User: I have a nanobody and its target, a NifU N-terminal domain-containing protein of the NIF FeS cluster assembly system from Candidatus Sungbacteria. How does the starting design sit?

Target: MTLYRQEIIERYRFPRYKGVIKNPHAQAEKINSFCGDEIALFLRLNDEKSQVAEARFDGQGCALMTASADILCEAVQGKTSDDLRKFSAEDLLQIYGEAPSPGRLKCLLLPYEALKSATTLL

Starting nanobody: QVQLQESGGGLVQAGGSLRLSCAASGSILRILEMDWDRQAPGKQRELVATILERGTTVYADSVKGRFTISRDNAKNTVYLQMNSLKPEDTAVYYCNASILTSSGKSYDYWGQGTQVTVSS

The two are predicted to dock like this:
Amino acid sequence: MTLYRQEIIERYRFPRYKGVIKNPHAQAEKINSFCGDEIALFLRLNDEKSQVAEARFDGQGCALMTASADILCEAVQGKTSDDLRKFSAEDLLQIYGEAPSPGRLKCLLLPYEALKSATTLL
Amino acid sequence: QVQLQESGGGLVQAGGSLRLSCAASGSILRILEMDWDRQAPGKQRELVATILERGTTVYADSVKGRFTISRDNAKNTVYLQMNSLKPEDTAVYYCNASILTSSGKSYDYWGQGTQVTVSS
Repeated sequence: MTLYRQEIIERYRFPRYKGVIKNPHAQAEKINSFCGDEIALFLRLNDEKSQVAEARFDGQGCALMTASADILCEAVQGKTSDDLRKFSAEDLLQIYGEAPSPGRLKCLLLPYEALKSATTLL
Repeated sequence: QVQLQESGGGLVQAGGSLRLSCAASGSILRILEMDWDRQAPGKQRELVATILERGTTVYADSVKGRFTISRDNAKNTVYLQMNSLKPEDTAVYYCNASILTSSGKSYDYWGQGTQVTVSS
């Protein structure tokens, strides 16, 4: 619990994957209609188009959303399109490590929902 | 187009039970999550229960142990079983869902709401 909160704060303040990809192979946006948080997710595949070579996100949102997006961009590195389609919300919850309230779950899932849209476009 | 329709609200005595239903229809590829939220007069909307695509559930502390969310994927329907109802549960209850449409985009949808009134 305490260690997980420290990682959320660190990733919010110093995200490793925040930014845009100029020529992405897929991109998707989503807005949280409860609070107005916004996410854009960008994916670029390797030259063989077999695996994710780069993932980035941009947006405006709470610390949990930002940390979730940063963790997600890290987790998808090297994944195939099939791996991305199989990736579930429960997989993200395991990375997060605890059951959030419904409101916190909305923040946590916003990047995941954008990923599902982006994966459809691949 | 996707539509959500709630039903099952009504007037009930404190300590009683109600079951709400919400059916989703339209051009749906996948329902990523379904939720119940509620809004009492003069208060902000509160998310009370969520169910994910594979059946994982999450509840607000105010309803834990009293409310149970479930879904029937074949019918694209979510249910909220509300037991041990209290006057403070009085609200309009809204179904909402994050839905991946046939266009490949994910959107949030809401129903029109159903009134639950718990008398003391």

Model: All structures and binding changes here are computed, not measured. Numbering is sequential along each chain, not an antibody scheme.

The binder's CDR1 faces the target's helical K106, E113 and K116. CDR2 lies against the target's K86 to E90 stretch and L105, while CDR3 reaches its K30, S33 and S117. Binder framework residues pack around the target's loop residue F34. This design is our first template, the one each variant is built on and compared with until a better one replaces it.

User: What would you expect if S106->D were applied to the binder?

Model: Expect much weaker predicted binding. In CDR3, S106 packs against the target's K30 and makes a backbone hydrogen bond to its S117. Aspartate only grazes both, and the binder's S98 loses its bond to K30. A backbone bond gained between binder R54 and target E90 does not compensate. This spot seems to suit a small, neutral residue, so serine stays.

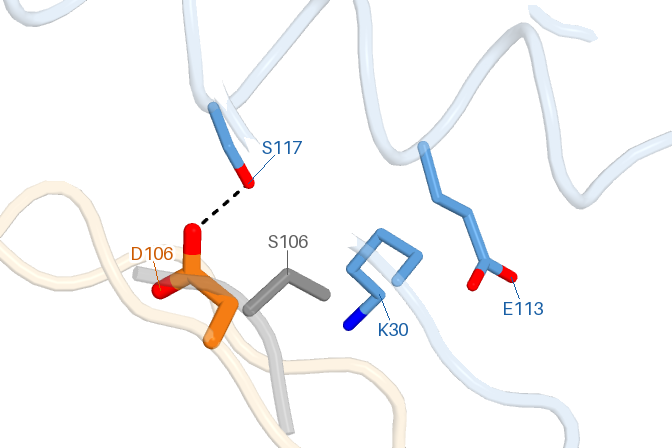
S106->D near the target's K30, E113 and S117, with the old side chain gray, the new one orange and target residues blue. Only one of the repeated predictions is pictured each time, with dashes for its possible hydrogen bonds; a bond that most other predictions lack is treated as absent in the text.

User: Is binding lost with R30->Q?

Model: No, the prediction is a gain. The CDR1 arginine sits close to the target's K116, positive against positive. Neutral glutamine hardly meets that lysine, so the benefit probably comes from relieving repulsion. The binder also adds packing from L52 to target A89, a hydrogen bond from E53 to target Y112, and a backbone bond from R54 to target E90. This variant becomes the template.

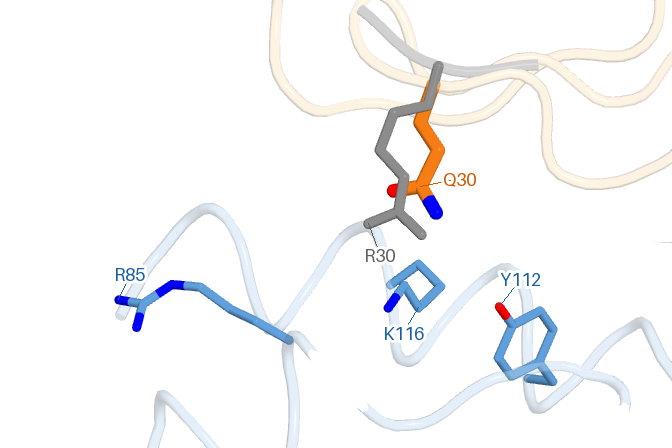
R30->Q beside the target's R85, Y112 and K116.

User: Tell me whether R54->Y leaves binding better or worse than the template's.

Model: Far worse, as predicted. R54 in CDR2 hydrogen-bonds to the target's K86 backbone and S88, packs against S88 and E90, and forms a salt bridge with D91. With tyrosine, the binder finds no reliable placement. A rigid, uncharged ring is plausibly a poor substitute for a flexible cation on this acidic patch.

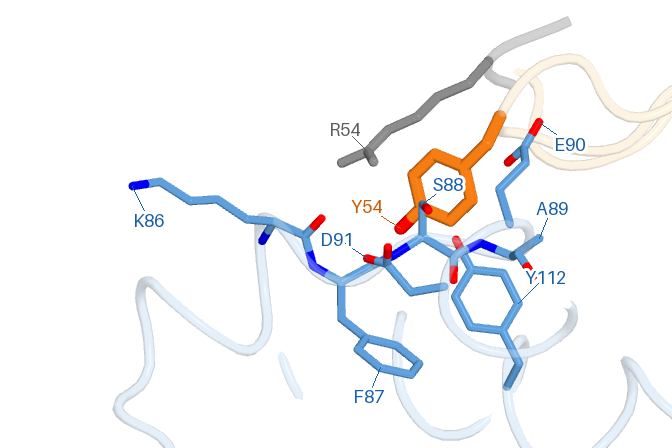
R54->Y, laid onto the template's pose, with the target's K86, S88, E90 and D91.

User: What is your verdict on L52->F: help, hindrance or neither?

Model: A major hindrance to predicted binding. This CDR2 leucine nestles against the target's helical A89, E90 and L93. Phenylalanine is also hydrophobic, yet the modelled pose becomes uncertain, which suggests that the site has no room for a broad, flat ring.

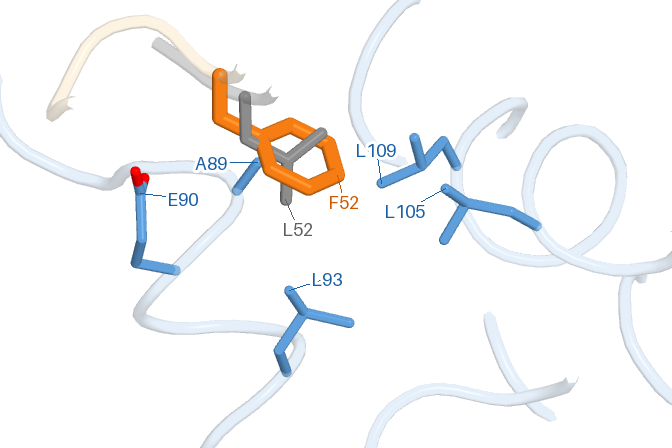
L52->F among the target's A89, E90, L93, L105 and L109.

User: How would N96->W change the binder's engagement with the target?

Model: It weakens the modelled engagement. N96, at the base of CDR3, packs against the target's F34 and hydrogen-bonds to its K106. Tryptophan rests against K106 but gives up both original interactions. Extra bulk apparently cannot replace a small, well-placed amide.

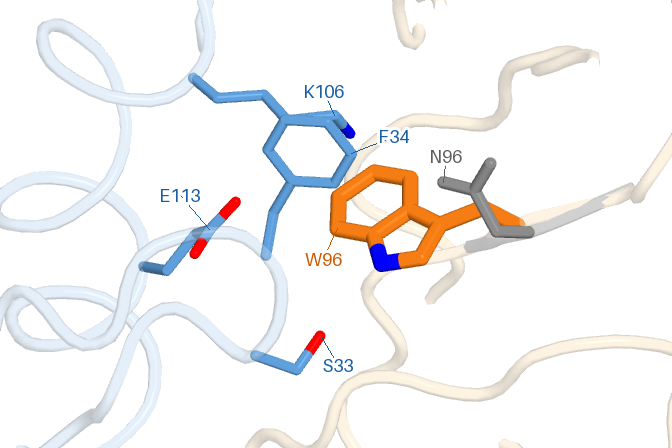
N96->W with the target's S33, F34, K106 and E113.

User: What would you expect from R54->K?

Model: Expect roughly unchanged binding. Lysine keeps the packing against the target's S88 and E90 and the backbone bond to E90. It drops the hydrogen bonds to K86 and S88 and the D91 salt bridge, so those look dispensable while a long, positive side chain remains. With no gain, the template keeps arginine.

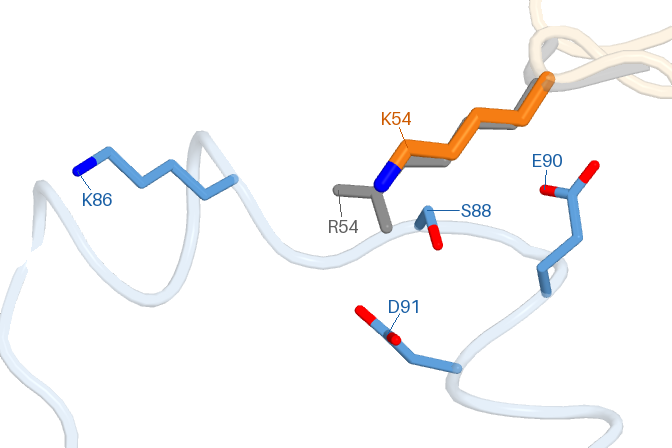
R54->K near the target's K86, S88, E90 and D91.

User: Is binding lost with R54->N?

Model: Yes, predicted binding declines sharply, and no dependable pose emerges. Asparagine can hydrogen-bond, but it is short and neutral. Together with tyrosine and lysine, it suggests that lying along the target's S88 and E90 takes reach and positive charge, though these swaps cannot separate the two.

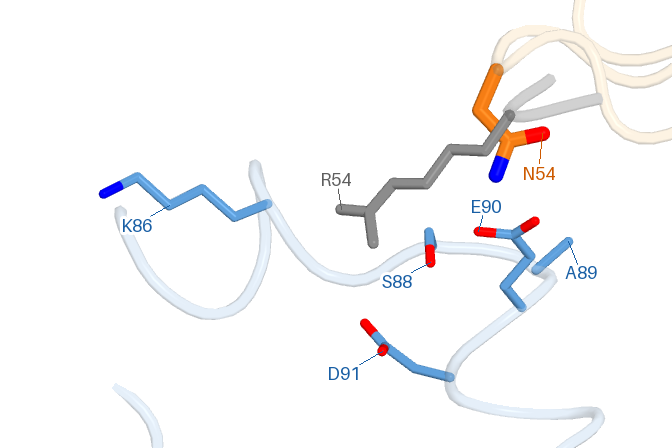
R54->N beside the target's K86, S88, A89, E90 and D91.

User: Does G104->R leave binding better or worse?

Model: Neither; predicted binding looks about equal. The CDR3 glycine bonds through its backbone to the target's T120. Arginine instead bonds to the T120 backbone and packs against T120 and L121. Meanwhile, binder L100 loses contact with target K116, and binder W110 with target S33. The gains and losses may cancel, and glycine stays.

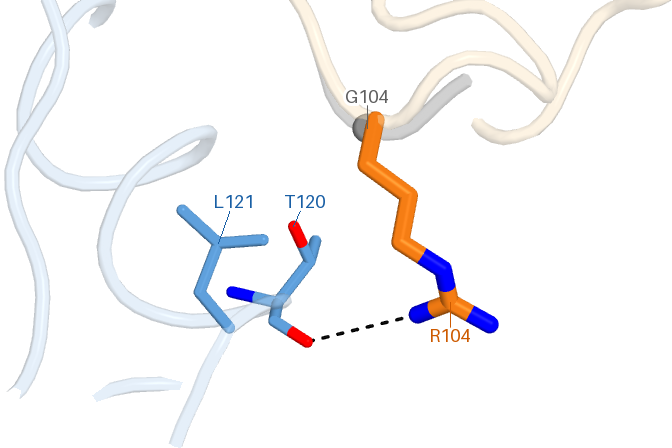
R104 replacing glycine in G104->R, with the target's T120 and L121.

User: Is D108->Y a help, a hindrance or neither?

Model: A hindrance, by the prediction. D108 in CDR3 forms a salt bridge with the target's K30 and hydrogen-bonds to S33, though it lies near the like-charged E113. Tyrosine bonds to E113 and packs against K30 and F34, but sacrifices the bridge and the S33 bonds. The binder's E53, N96 and S106 also lose contacts with target Y112, K106 and K30, respectively. The acid's polar network seems worth more than the ring's packing.

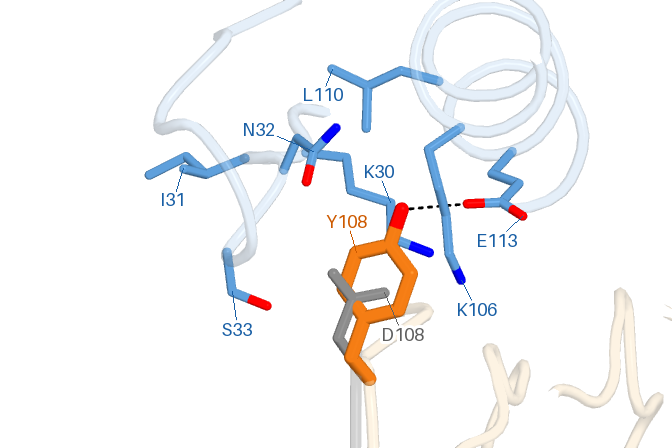
D108->Y with the target's K30, S33, K106 and E113.

User: How would Y107->W change engagement?

Model: It leaves predicted engagement about the same. Either ring at this CDR3 position only brushes the target's K30, so a larger one probably has little to work with. The swap is not kept.

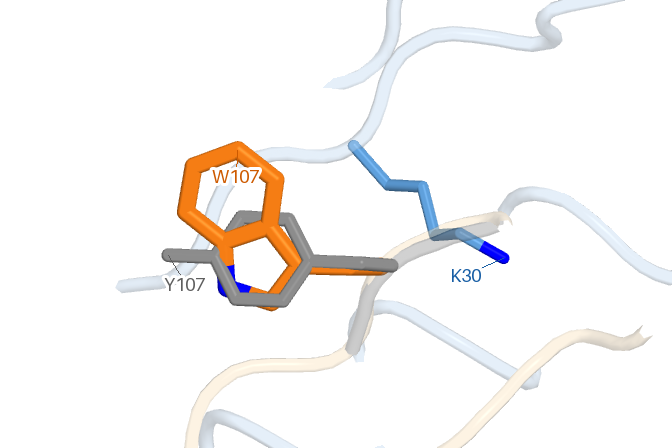
Y107->W near the target's K30.

User: What should I expect from L29->N?

Model: Expect little change in binding. This CDR1 leucine only skims the target's T120, and asparagine makes no lasting contact. The position seems too peripheral for its hydrophobicity to matter, and the template keeps leucine.

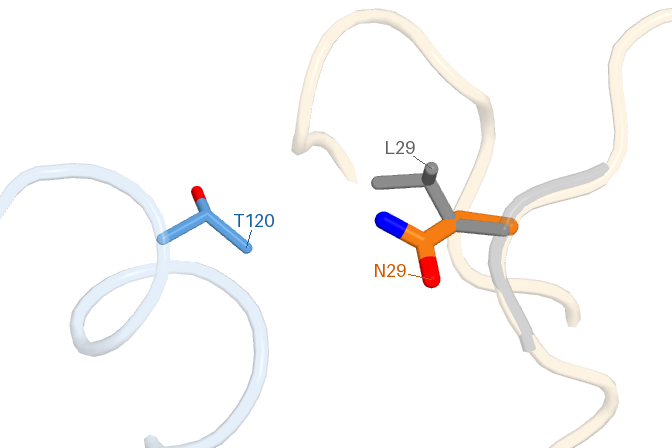
L29->N near the target's T120.

User: Is binding lost with L100->S?

Model: Yes, predicted binding falls steeply. L100 in CDR3 lies across the target's helical K116, S117 and T120, whereas serine scarcely reaches S117. Binder S106 gains a hydrogen bond to S117, but binder D108 loses its packing and its bond to the backbone at target S33. Even this polar helix face offers carbon atoms to pack against, and leucine's bulk probably steadies the loop there.

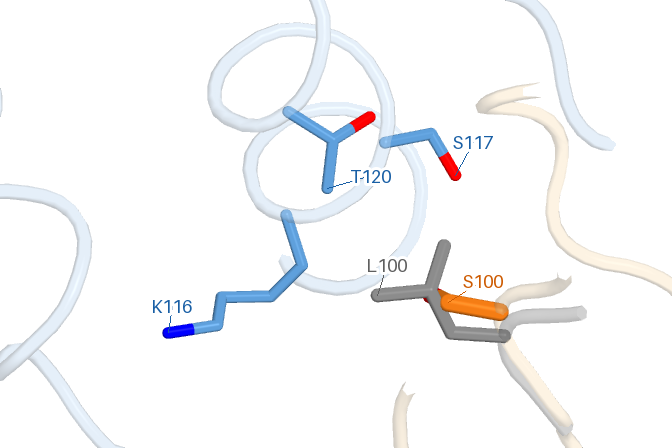
L100->S against the target's K116, S117 and T120.

User: Tell me whether T56->A comes out better or worse.

Model: Neither; the two are predicted to bind similarly. In CDR2, alanine loses the threonine's side-chain hydrogen bond to the target's E90 but keeps the backbone bond and the packing. The hydroxyl therefore seems to add little. Threonine stays in the template.

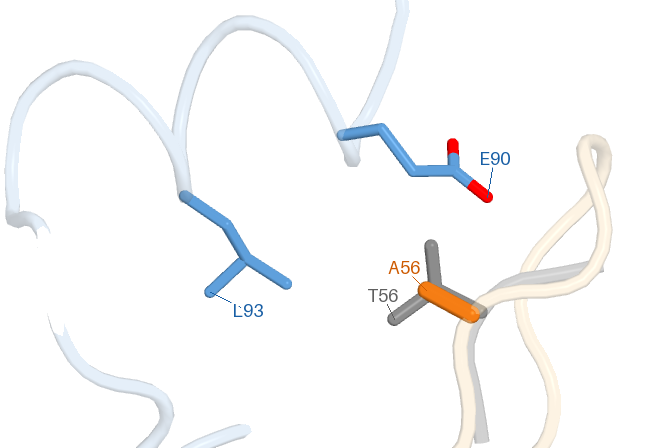
T56->A beside the target's E90 and L93.

User: And your verdict on D35->Y?

Model: A help to predicted binding. D35, at the end of CDR1, forms a salt bridge with the target's K106. Tyrosine both hydrogen-bonds to that lysine and packs against it.

The neighbors rearrange too. The binder's E33, L47 and N96 lose their K106 contacts, while its D108 gains a salt bridge to K106 and E33 packs against target E113. The lysine thus still has an acidic partner and now also has a ring against it, which may explain the gain. This variant becomes the template.

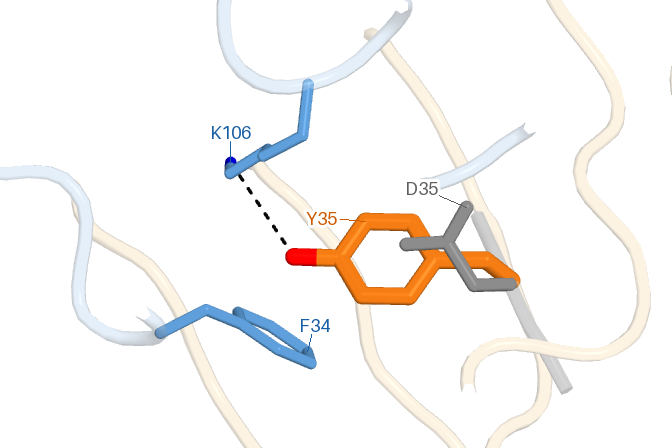
D35->Y with the target's F34 and K106.

User: How would L32->E affect engagement?

Model: It greatly weakens predicted engagement. L32 in CDR1 packs against the target's E113 and K116. Glutamate could in principle pair with K116, but no trustworthy pose results. It likely costs hydrophobic packing while placing a negative charge beside E113.

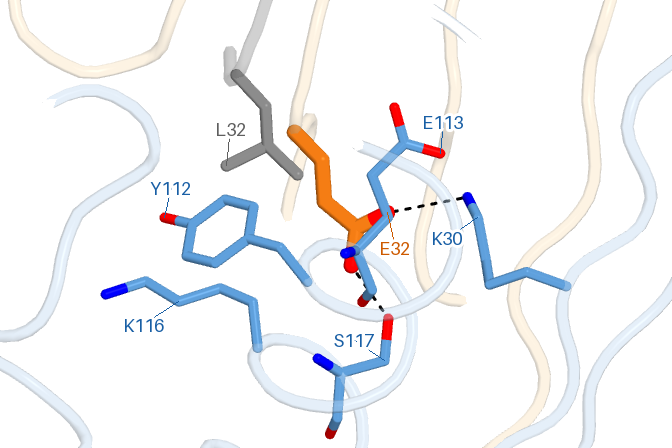
L32->E near the target's Y112, E113, K116 and S117.

User: What would you expect with L52->Y?

Model: Expect far weaker binding. Leucine's fit against the target's A89, E90 and L93 again gives way to an uncertain pose. Tyrosine and phenylalanine fare alike, pointing to the ring's size and shape rather than the hydroxyl.

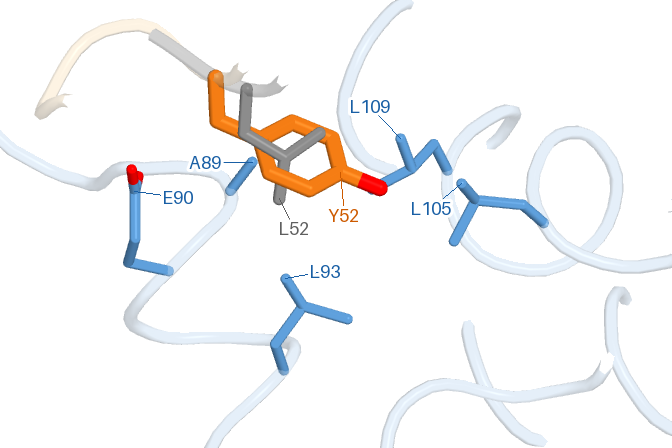
L52->Y among the target's A89, E90, L93, L105 and L109.

User: Which design is best overall?

Model: The one carrying R30->Q + D35->Y. It is predicted to bind better than the start, with moderate confidence in the modelled interface.

Final nanobody: QVQLQESGGGLVQAGGSLRLSCAASGSILQILEMYWDRQAPGKQRELVATILERGTTVYADSVKGRFTISRDNAKNTVYLQMNSLKPEDTAVYYCNASILTSSGKSYDYWGQGTQVTVSS

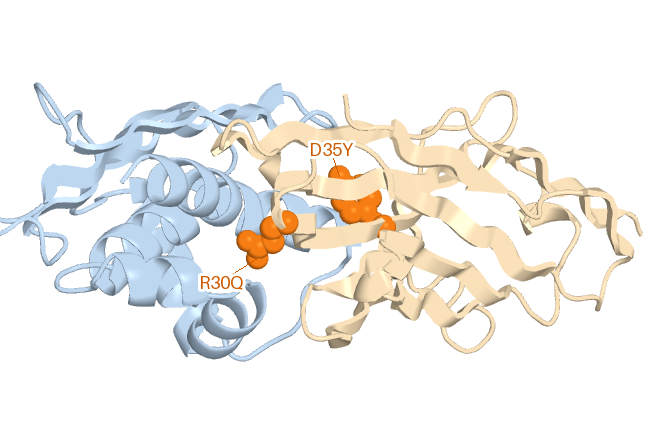
The final complex, with the target pale blue, the binder pale orange and the side chains that differ from the start as orange spheres.

User: So what does this target want from a binder?

Model: The predictions favor leucines at binder positions 32 and 100, along the target's helix from E113 to T120, and at 52, against its A89, E90 and L93. Binder position 54 suits a long cation, arginine or lysine, on the target's acidic patch around E90.

Around the target's K30, S33 and K106, they favor the binder's small polar N96 and S106, its acidic D108, and a tyrosine at 35. Binder position 30 does better with neutral glutamine than with arginine facing the target's K116. Binder positions 29, 56, 104 and 107 tolerate the swaps tried, without gain.

On the binder, the predictions argue against aromatic rings at 52, 54, 96 and 108, acids at 32 and 106, and short polar replacements at 54 and 100.